Engineer: This site mixes greasy side chains with lysines and aspartates, across helix, strand and loop. How does an antibody cover the hydrophobic parts without stranding the charges? The target is a heavy-metal-associated domain-containing protein from Maribacter, and the binder is an antibody Fv.

Target sequence: MKSLLTMLSLFLFVNISLGQENQKDILSLDKNNLSMATIGIEGMACQEGCADKIASNLQHSNGVVSALVSYAEKEAVITYDAGITTPELLKNIITNTKVKDYVCTIDSITIKERIK

Starting binder: VH: QVQLVQSGAEVKKPGASVKVSCKASGYIFDDDDISWVRQAPGQGIEWMGWIGFQEGFFNYAQKVQGRVTMTTDRSTSTAYMDLRSLRSDDTAVYYCARDYIGFQGTFLYDDAMDVWGQGTTVTVSS VL: DVVMTQSPLSLPVTLGQPASISCRSSQSLLHSDGNSYLNWFQQRPGQSPRRLIYKASNRDSGVPDRFSGSGSGTDFTLKISRVEAEDVGFYYCMQQLRLPLTFGGGTKVEIK

Analyst: Every structure and outcome here is a computed prediction, and none is a measurement. Numbering runs sequentially along each chain rather than by an antibody scheme. H: and L: mark the binder's heavy and light chains, and unprefixed residues are the target's. Each mutant is compared with the parent, the best design so far.

Engineer: What happens with H: glutamate 55 to proline and L: leucine 99 to aspartate?

Analyst: The pair is predicted to destabilize the complex severely, leaving no reliable pose. In the parent, H:Glu55 in CDR-H2 lies against Met36 and forms a salt bridge with Lys112, while L:Leu99 in CDR-L3 rests on Ile26. Proline cannot pair with lysine, and aspartate brings charge to a hydrophobic contact, so either could be responsible.

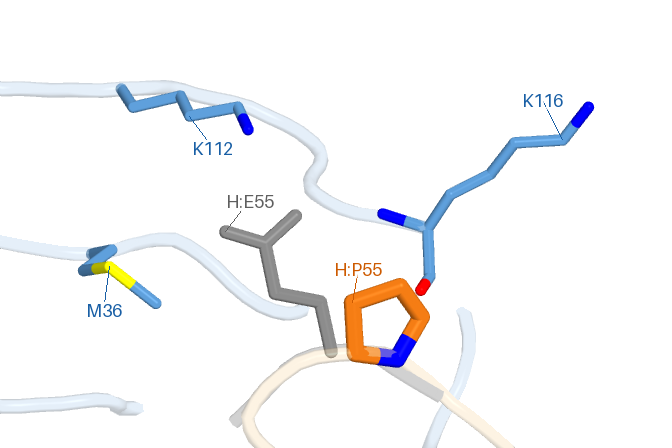
H: glutamate 55 to proline, overlaid on the parent's pose near Met36, Lys112 and Lys116, with the old side chain gray, the new orange and target residues blue. Here and below, any dashes link polar atoms that lie close in one sampled model; some don't hold up in repeat predictions, and the text doesn't count them.

Engineer: And H: glutamine 54 to arginine, H: phenylalanine 103 to valine and L: leucine 97 to glycine?

Analyst: These are predicted to stabilize the complex, and this mutant becomes the parent. H:Gln54 lay only against Lys116. H:Arg54 keeps that contact, adds packing with Lys31 and Leu34, and hydrogen-bonds to the Lys31 backbone, plausibly thanks to its longer reach. Position H:103 in CDR-H3 only grazes the target before and after. L:Gly97 gives up packing with Asp25 and Leu27 but retains the backbone bond to Ile26, which needs no side chain.

Elsewhere, H:Asp31 gains a backbone hydrogen bond to Lys31, and L:Gln27 and L:Arg98 reach Gln23. The credit belongs to the three swaps together.

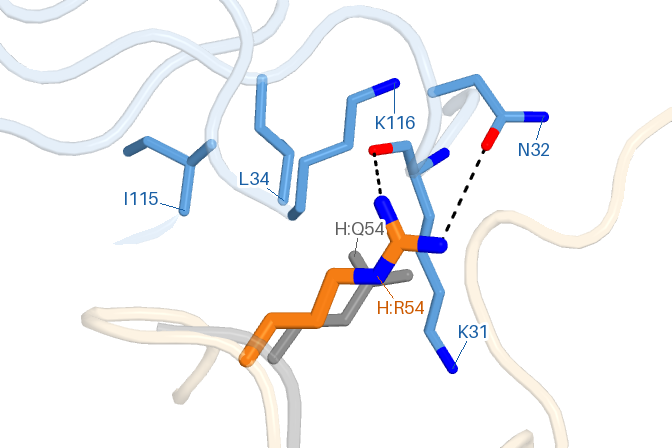
H: glutamine 54 to arginine, with Lys31, Leu34 and Lys116.

Engineer: How about H: phenylalanine 58 to leucine with H: glutamine 104 to isoleucine?

Analyst: That is predicted to be very harmful, and no dependable binding mode emerges. The H:Phe58 ring lies on the strand residues Ser66 and Leu68, which a smaller, branched leucine may cover poorly. H:Gln104 only brushes Asp30, though isoleucine would offer that acid no polar partner.

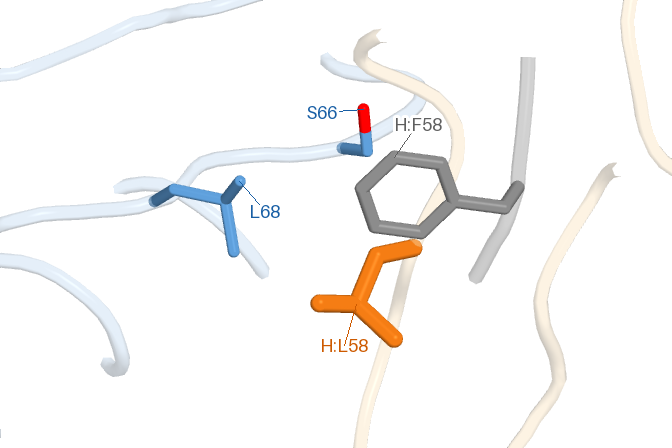
H: phenylalanine 58 to leucine, beside Ser66 and Leu68.

Engineer: Suppose the swaps are H: phenylalanine 58 to lysine, H: valine 103 to phenylalanine and L: leucine 99 to valine?

Analyst: Strong destabilization is predicted, with the placement now uncertain. Lysine replaces the ring on Leu68 with a flexible, charged chain. L:Leu99 in this parent packs with Lys24 and Ile26 and shares a backbone bond with Lys24, and valine may be too short for that packing. The starting design docks with H:Phe103, so I suspect that swap least.

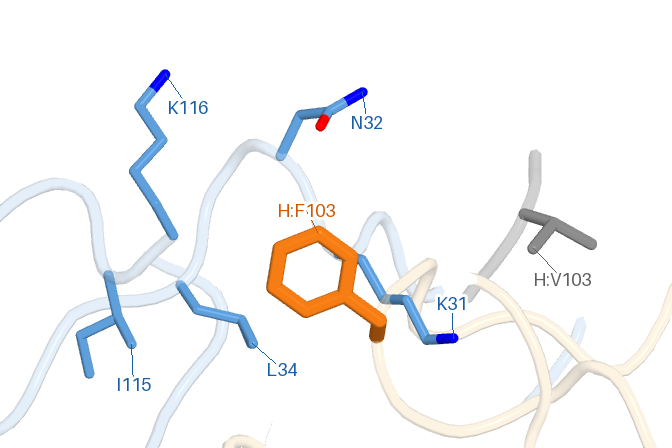
H: valine 103 to phenylalanine, overlaid on the parent's pose with Lys31, Asn32 and Leu34.

Engineer: What of H: arginine 54 to glutamate, H: glycine 56 to valine and H: phenylalanine 58 to tyrosine?

Analyst: Together they are predicted to do great harm, and the antibody has no clear seat. All three lie in CDR-H2. Glutamate cannot donate a side-chain hydrogen bond to the Lys31 backbone. The H:Gly56 backbone bonds to Ser66 and Thr79, a close approach that valine could obstruct. Tyrosine keeps the ring, but its effect is hidden by the other swaps.

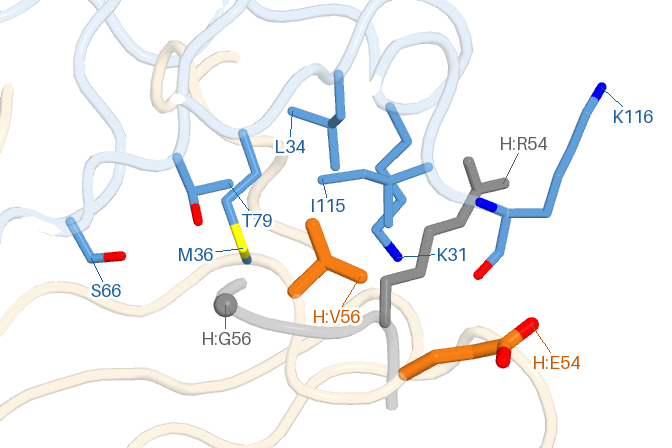
H: arginine 54 to glutamate and H: glycine 56 to valine, overlaid on the parent's pose near Lys31, Leu34, Ser66 and Thr79.

Engineer: Take H: phenylalanine 57 to asparagine, H: asparagine 59 to serine and L: leucine 101 to proline.

Analyst: This mutant is predicted to destabilize the complex badly, and its pose cannot be trusted. H:Phe57 spans Lys31, Leu34 and Val65, a largely hydrocarbon surface that small, polar asparagine probably cannot cover. Serine may fall short of the Val65 backbone, which H:Asn59 hydrogen-bonds to. L:Leu101 hardly meets Ile26, but proline could reshape CDR-L3.

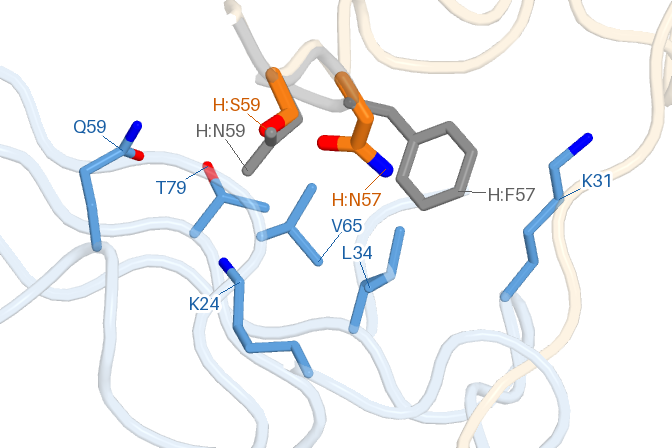
H: phenylalanine 57 to asparagine and H: asparagine 59 to serine, overlaid on the parent's pose with Lys31, Leu34, Gln59 and Val65.

Engineer: And H: arginine 54 to glutamate with H: phenylalanine 57 to tyrosine and H: alanine 112 to glycine?

Analyst: The set is predicted to be highly harmful, with no credible docking. Glutamate might seem to suit the nearby lysines, but the arginine's contacts there are packing and a backbone bond. Tyrosine could push a hydroxyl toward Leu34 and Val65. H:Ala112 has no steady target contact, so any effect there is probably indirect.

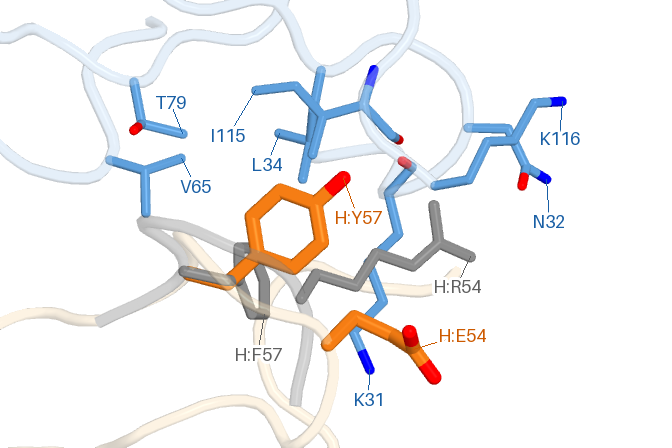
H: phenylalanine 57 to tyrosine and H: arginine 54 to glutamate, overlaid on the parent's pose among Lys31, Leu34, Val65 and Lys116.

Engineer: What does H: asparagine 59 to glycine do alongside L: leucine 99 to glutamate?

Analyst: The prediction is a large destabilization and no settled pose. Glycine removes the amide that bonds to the Val65 backbone. Glutamate could in principle pair with Lys24, but it is a poor substitute for leucine against Ile26.

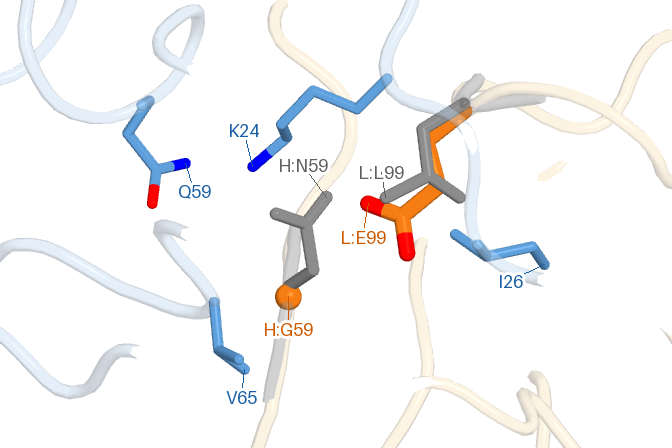
L: leucine 99 to glutamate and H: asparagine 59 to glycine, overlaid on the parent's pose by Lys24, Ile26 and Val65.

Engineer: Consider H: glycine 102 to asparagine, L: histidine 31 to tryptophan and L: tyrosine 37 to isoleucine.

Analyst: They are predicted to be severely harmful, leaving the arrangement unresolved. L:His31 and L:Tyr37 in CDR-L1 both press on Leu27, and enlarging one ring while removing the other may spoil that fit. H:Gly102 skims Ile26 and Leu29, where there may be little room for a side chain.

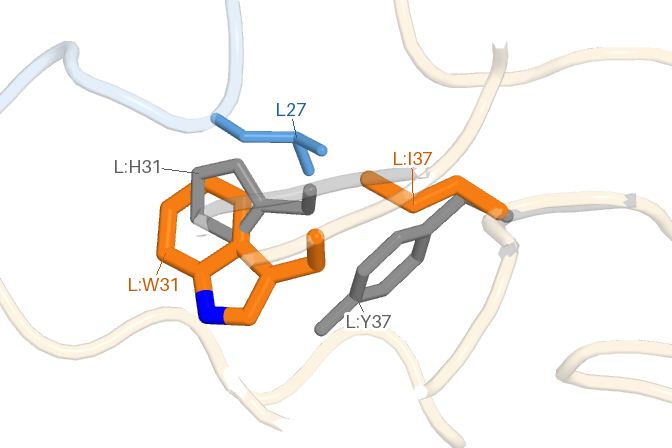
L: histidine 31 to tryptophan and L: tyrosine 37 to isoleucine, overlaid on the parent's pose around Leu27.

Engineer: How do H: arginine 54 to leucine and H: glycine 102 to leucine fare?

Analyst: They are predicted to destabilize the complex greatly, and no convincing pose remains. Leucine at H:54 could pack with Leu34, but its side chain cannot bond to the Lys31 backbone. At H:102, added bulk may again crowd the loop near Ile26 and Leu29.

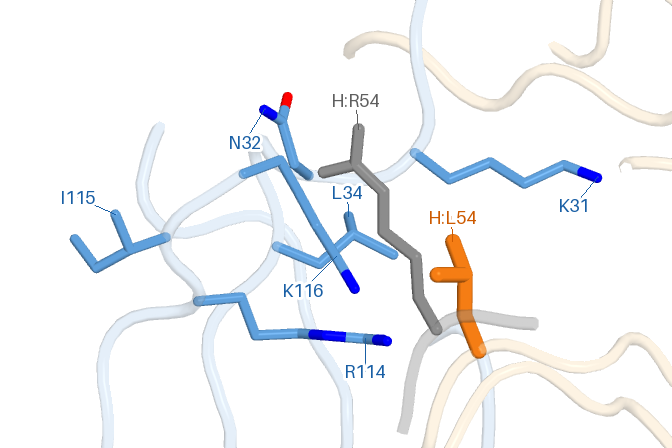
H: arginine 54 to leucine, near Lys31, Leu34 and Lys116.

Engineer: What about H: glycine 56 to aspartate with L: histidine 31 to leucine?

Analyst: Heavy harm is predicted, this time with a shifted pose. H:Asp56 loses the backbone bonds to Ser66 and Thr79 and merely grazes Lys112. L:Leu31 still meets Leu27 and adds Asp25. H:Glu55 leaves Met36 and gains a salt bridge with Arg114, while H:Arg54 loses Lys31 and lands near the like charge of Arg114. My inference is that a side chain at H:56 dislodges CDR-H2, although the light-chain swap may contribute.

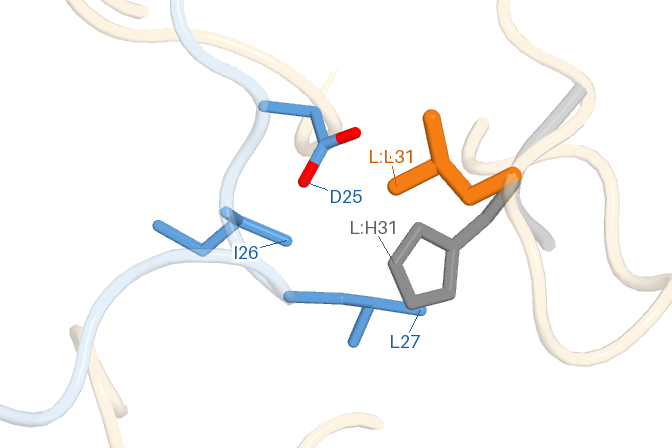
L: histidine 31 to leucine, with the old binder laid onto the new pose beside Asp25, Ile26 and Leu27.

Engineer: And H: arginine 54 to isoleucine plus H: isoleucine 101 to leucine?

Analyst: This pairing is predicted to be strongly destabilizing, with no trustworthy placement. H:Ile101 makes only glancing contact with Leu29 and Lys31, and leucine is a mild change. Suspicion falls more on H:54, where isoleucine lacks arginine's reach and its hydrogen bond to Lys31.

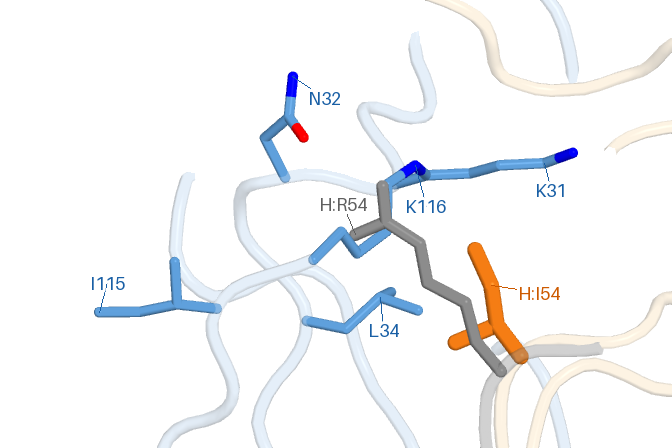
H: arginine 54 to isoleucine, with Lys31, Leu34 and Lys116.

Engineer: What follows from H: tyrosine 109 to lysine and L: glutamine 96 to methionine?

Analyst: The two are predicted to be helpful, making this the new parent. H:Tyr109 in CDR-H3 packed with Leu27 and bonded to its backbone, whereas H:Lys109 has no lasting target contact. L:Met96, like the glutamine, only brushes Ile26 and Leu27. H:Gln104 gains packing with Lys31, so CDR-H3 may settle differently, but the contacts do not really explain the improvement.

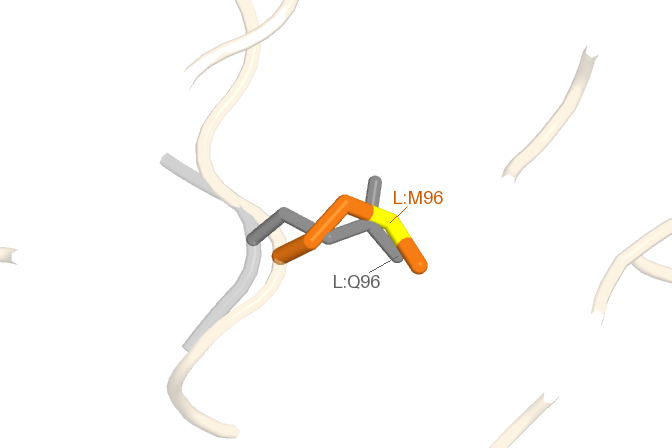
L: glutamine 96 to methionine, with no target residue close enough to draw.

Engineer: Take H: aspartate 33 to arginine, H: glycine 105 to threonine and L: tyrosine 37 to phenylalanine.

Analyst: That trio is predicted to destabilize the complex sharply, and the docking becomes unreliable. H:Asp33 in CDR-H1 forms a salt bridge with Lys31, which arginine would likely repel. Threonine may distort the H:Gly105 backbone that bonds to Asp30. Phenylalanine at least retains a ring for Leu27.

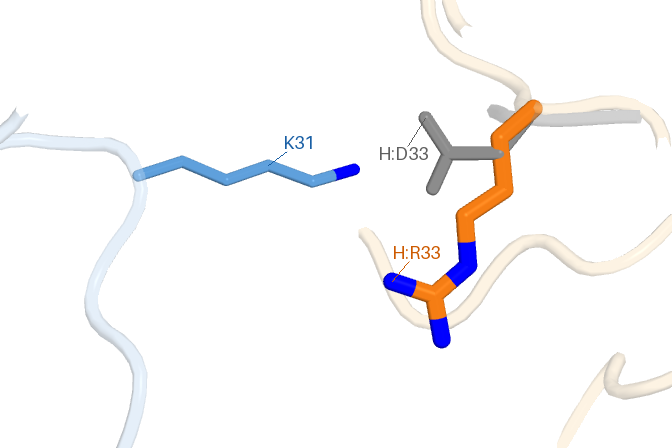
H: aspartate 33 to arginine, overlaid on the parent's pose next to Lys31.

Engineer: How about H: glycine 105 to arginine, L: tyrosine 37 to asparagine and L: leucine 101 to asparagine?

Analyst: These are predicted to be very harmful, with no firm pose. Arginine near Asp30 sounds attractive, but the existing bond uses the binder's backbone and may need a shape that glycine adopts easily. The asparagines remove a ring from Leu27 and a slight hydrophobic contact with Ile26.

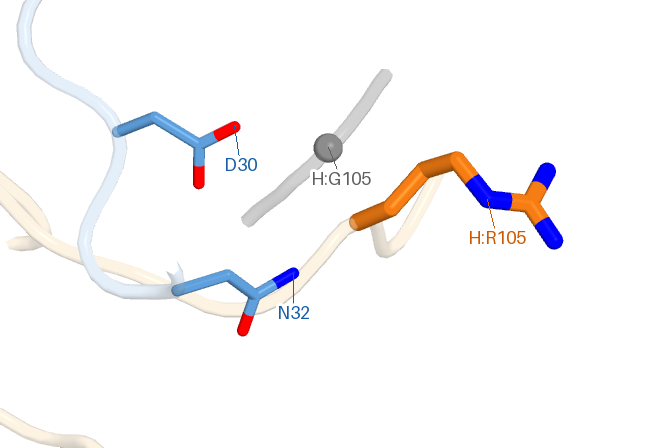
H: arginine in place of glycine 105, overlaid on the parent's pose near Asp30 and Asn32.

Engineer: And H: glutamate 55 to leucine with H: glycine 105 to asparagine?

Analyst: Marked destabilization is predicted, and the binding mode is left undefined. Leucine might suit Met36 but forfeits the Lys112 salt bridge. Asparagine may disturb the backbone bond to Asp30, like the other replacements for H:Gly105.

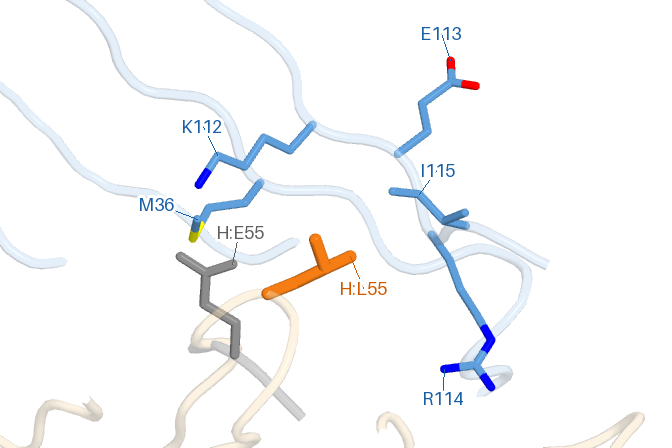
H: glutamate 55 to leucine, beside Met36 and Lys112.

Engineer: Which design comes out best overall?

Analyst: It is the one carrying H:Arg54, H:Val103, H:Lys109, L:Met96 and L:Gly97. It is predicted to be far better than the start, with a confidently modelled interface.

Final binder: VH: QVQLVQSGAEVKKPGASVKVSCKASGYIFDDDDISWVRQAPGQGIEWMGWIGFREGFFNYAQKVQGRVTMTTDRSTSTAYMDLRSLRSDDTAVYYCARDYIGVQGTFLKDDAMDVWGQGTTVTVSS VL: DVVMTQSPLSLPVTLGQPASISCRSSQSLLHSDGNSYLNWFQQRPGQSPRRLIYKASNRDSGVPDRFSGSGSGTDFTLKISRVEAEDVGFYYCMQMGRLPLTFGGGTKVEIK

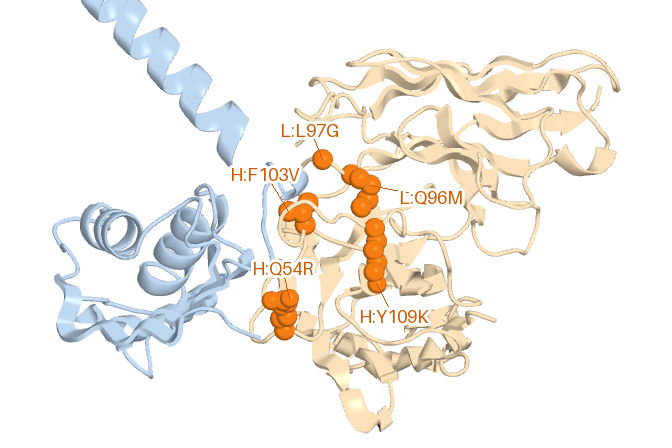
The whole final complex, with the target pale blue, the binder pale orange and side chains that differ from the start as orange spheres.

Engineer: So what does this target want from a binder?

Analyst: The predictions favor a CDR-H2 with aromatic rings at H:Trp50, H:Phe57 and H:Phe58, covering Leu34, Val65 and Leu68. They favor glycine at H:56 against the strands, and hydrogen-bond donors at H:Arg54 and H:Asn59 for the target's backbone. The acids H:Asp33 and H:Glu55 pair with Lys31 and Lys112.

Along the stretch from Lys24 to Lys31, they favor backbone bonds from H:Val103, H:Gly105, L:Gly97 and L:Leu99. Hydrophobic H:Ile101 and L:Leu99 cover Ile26, and the rings of L:His31 and L:Tyr37 cover Leu27.

They disfavor side chains at H:56, H:102 and H:105, acidic or aliphatic replacements for H:Arg54, charge at L:99, and loss of the salt bridges or rings. Every mutant combines swaps, so these single-position preferences remain inferences.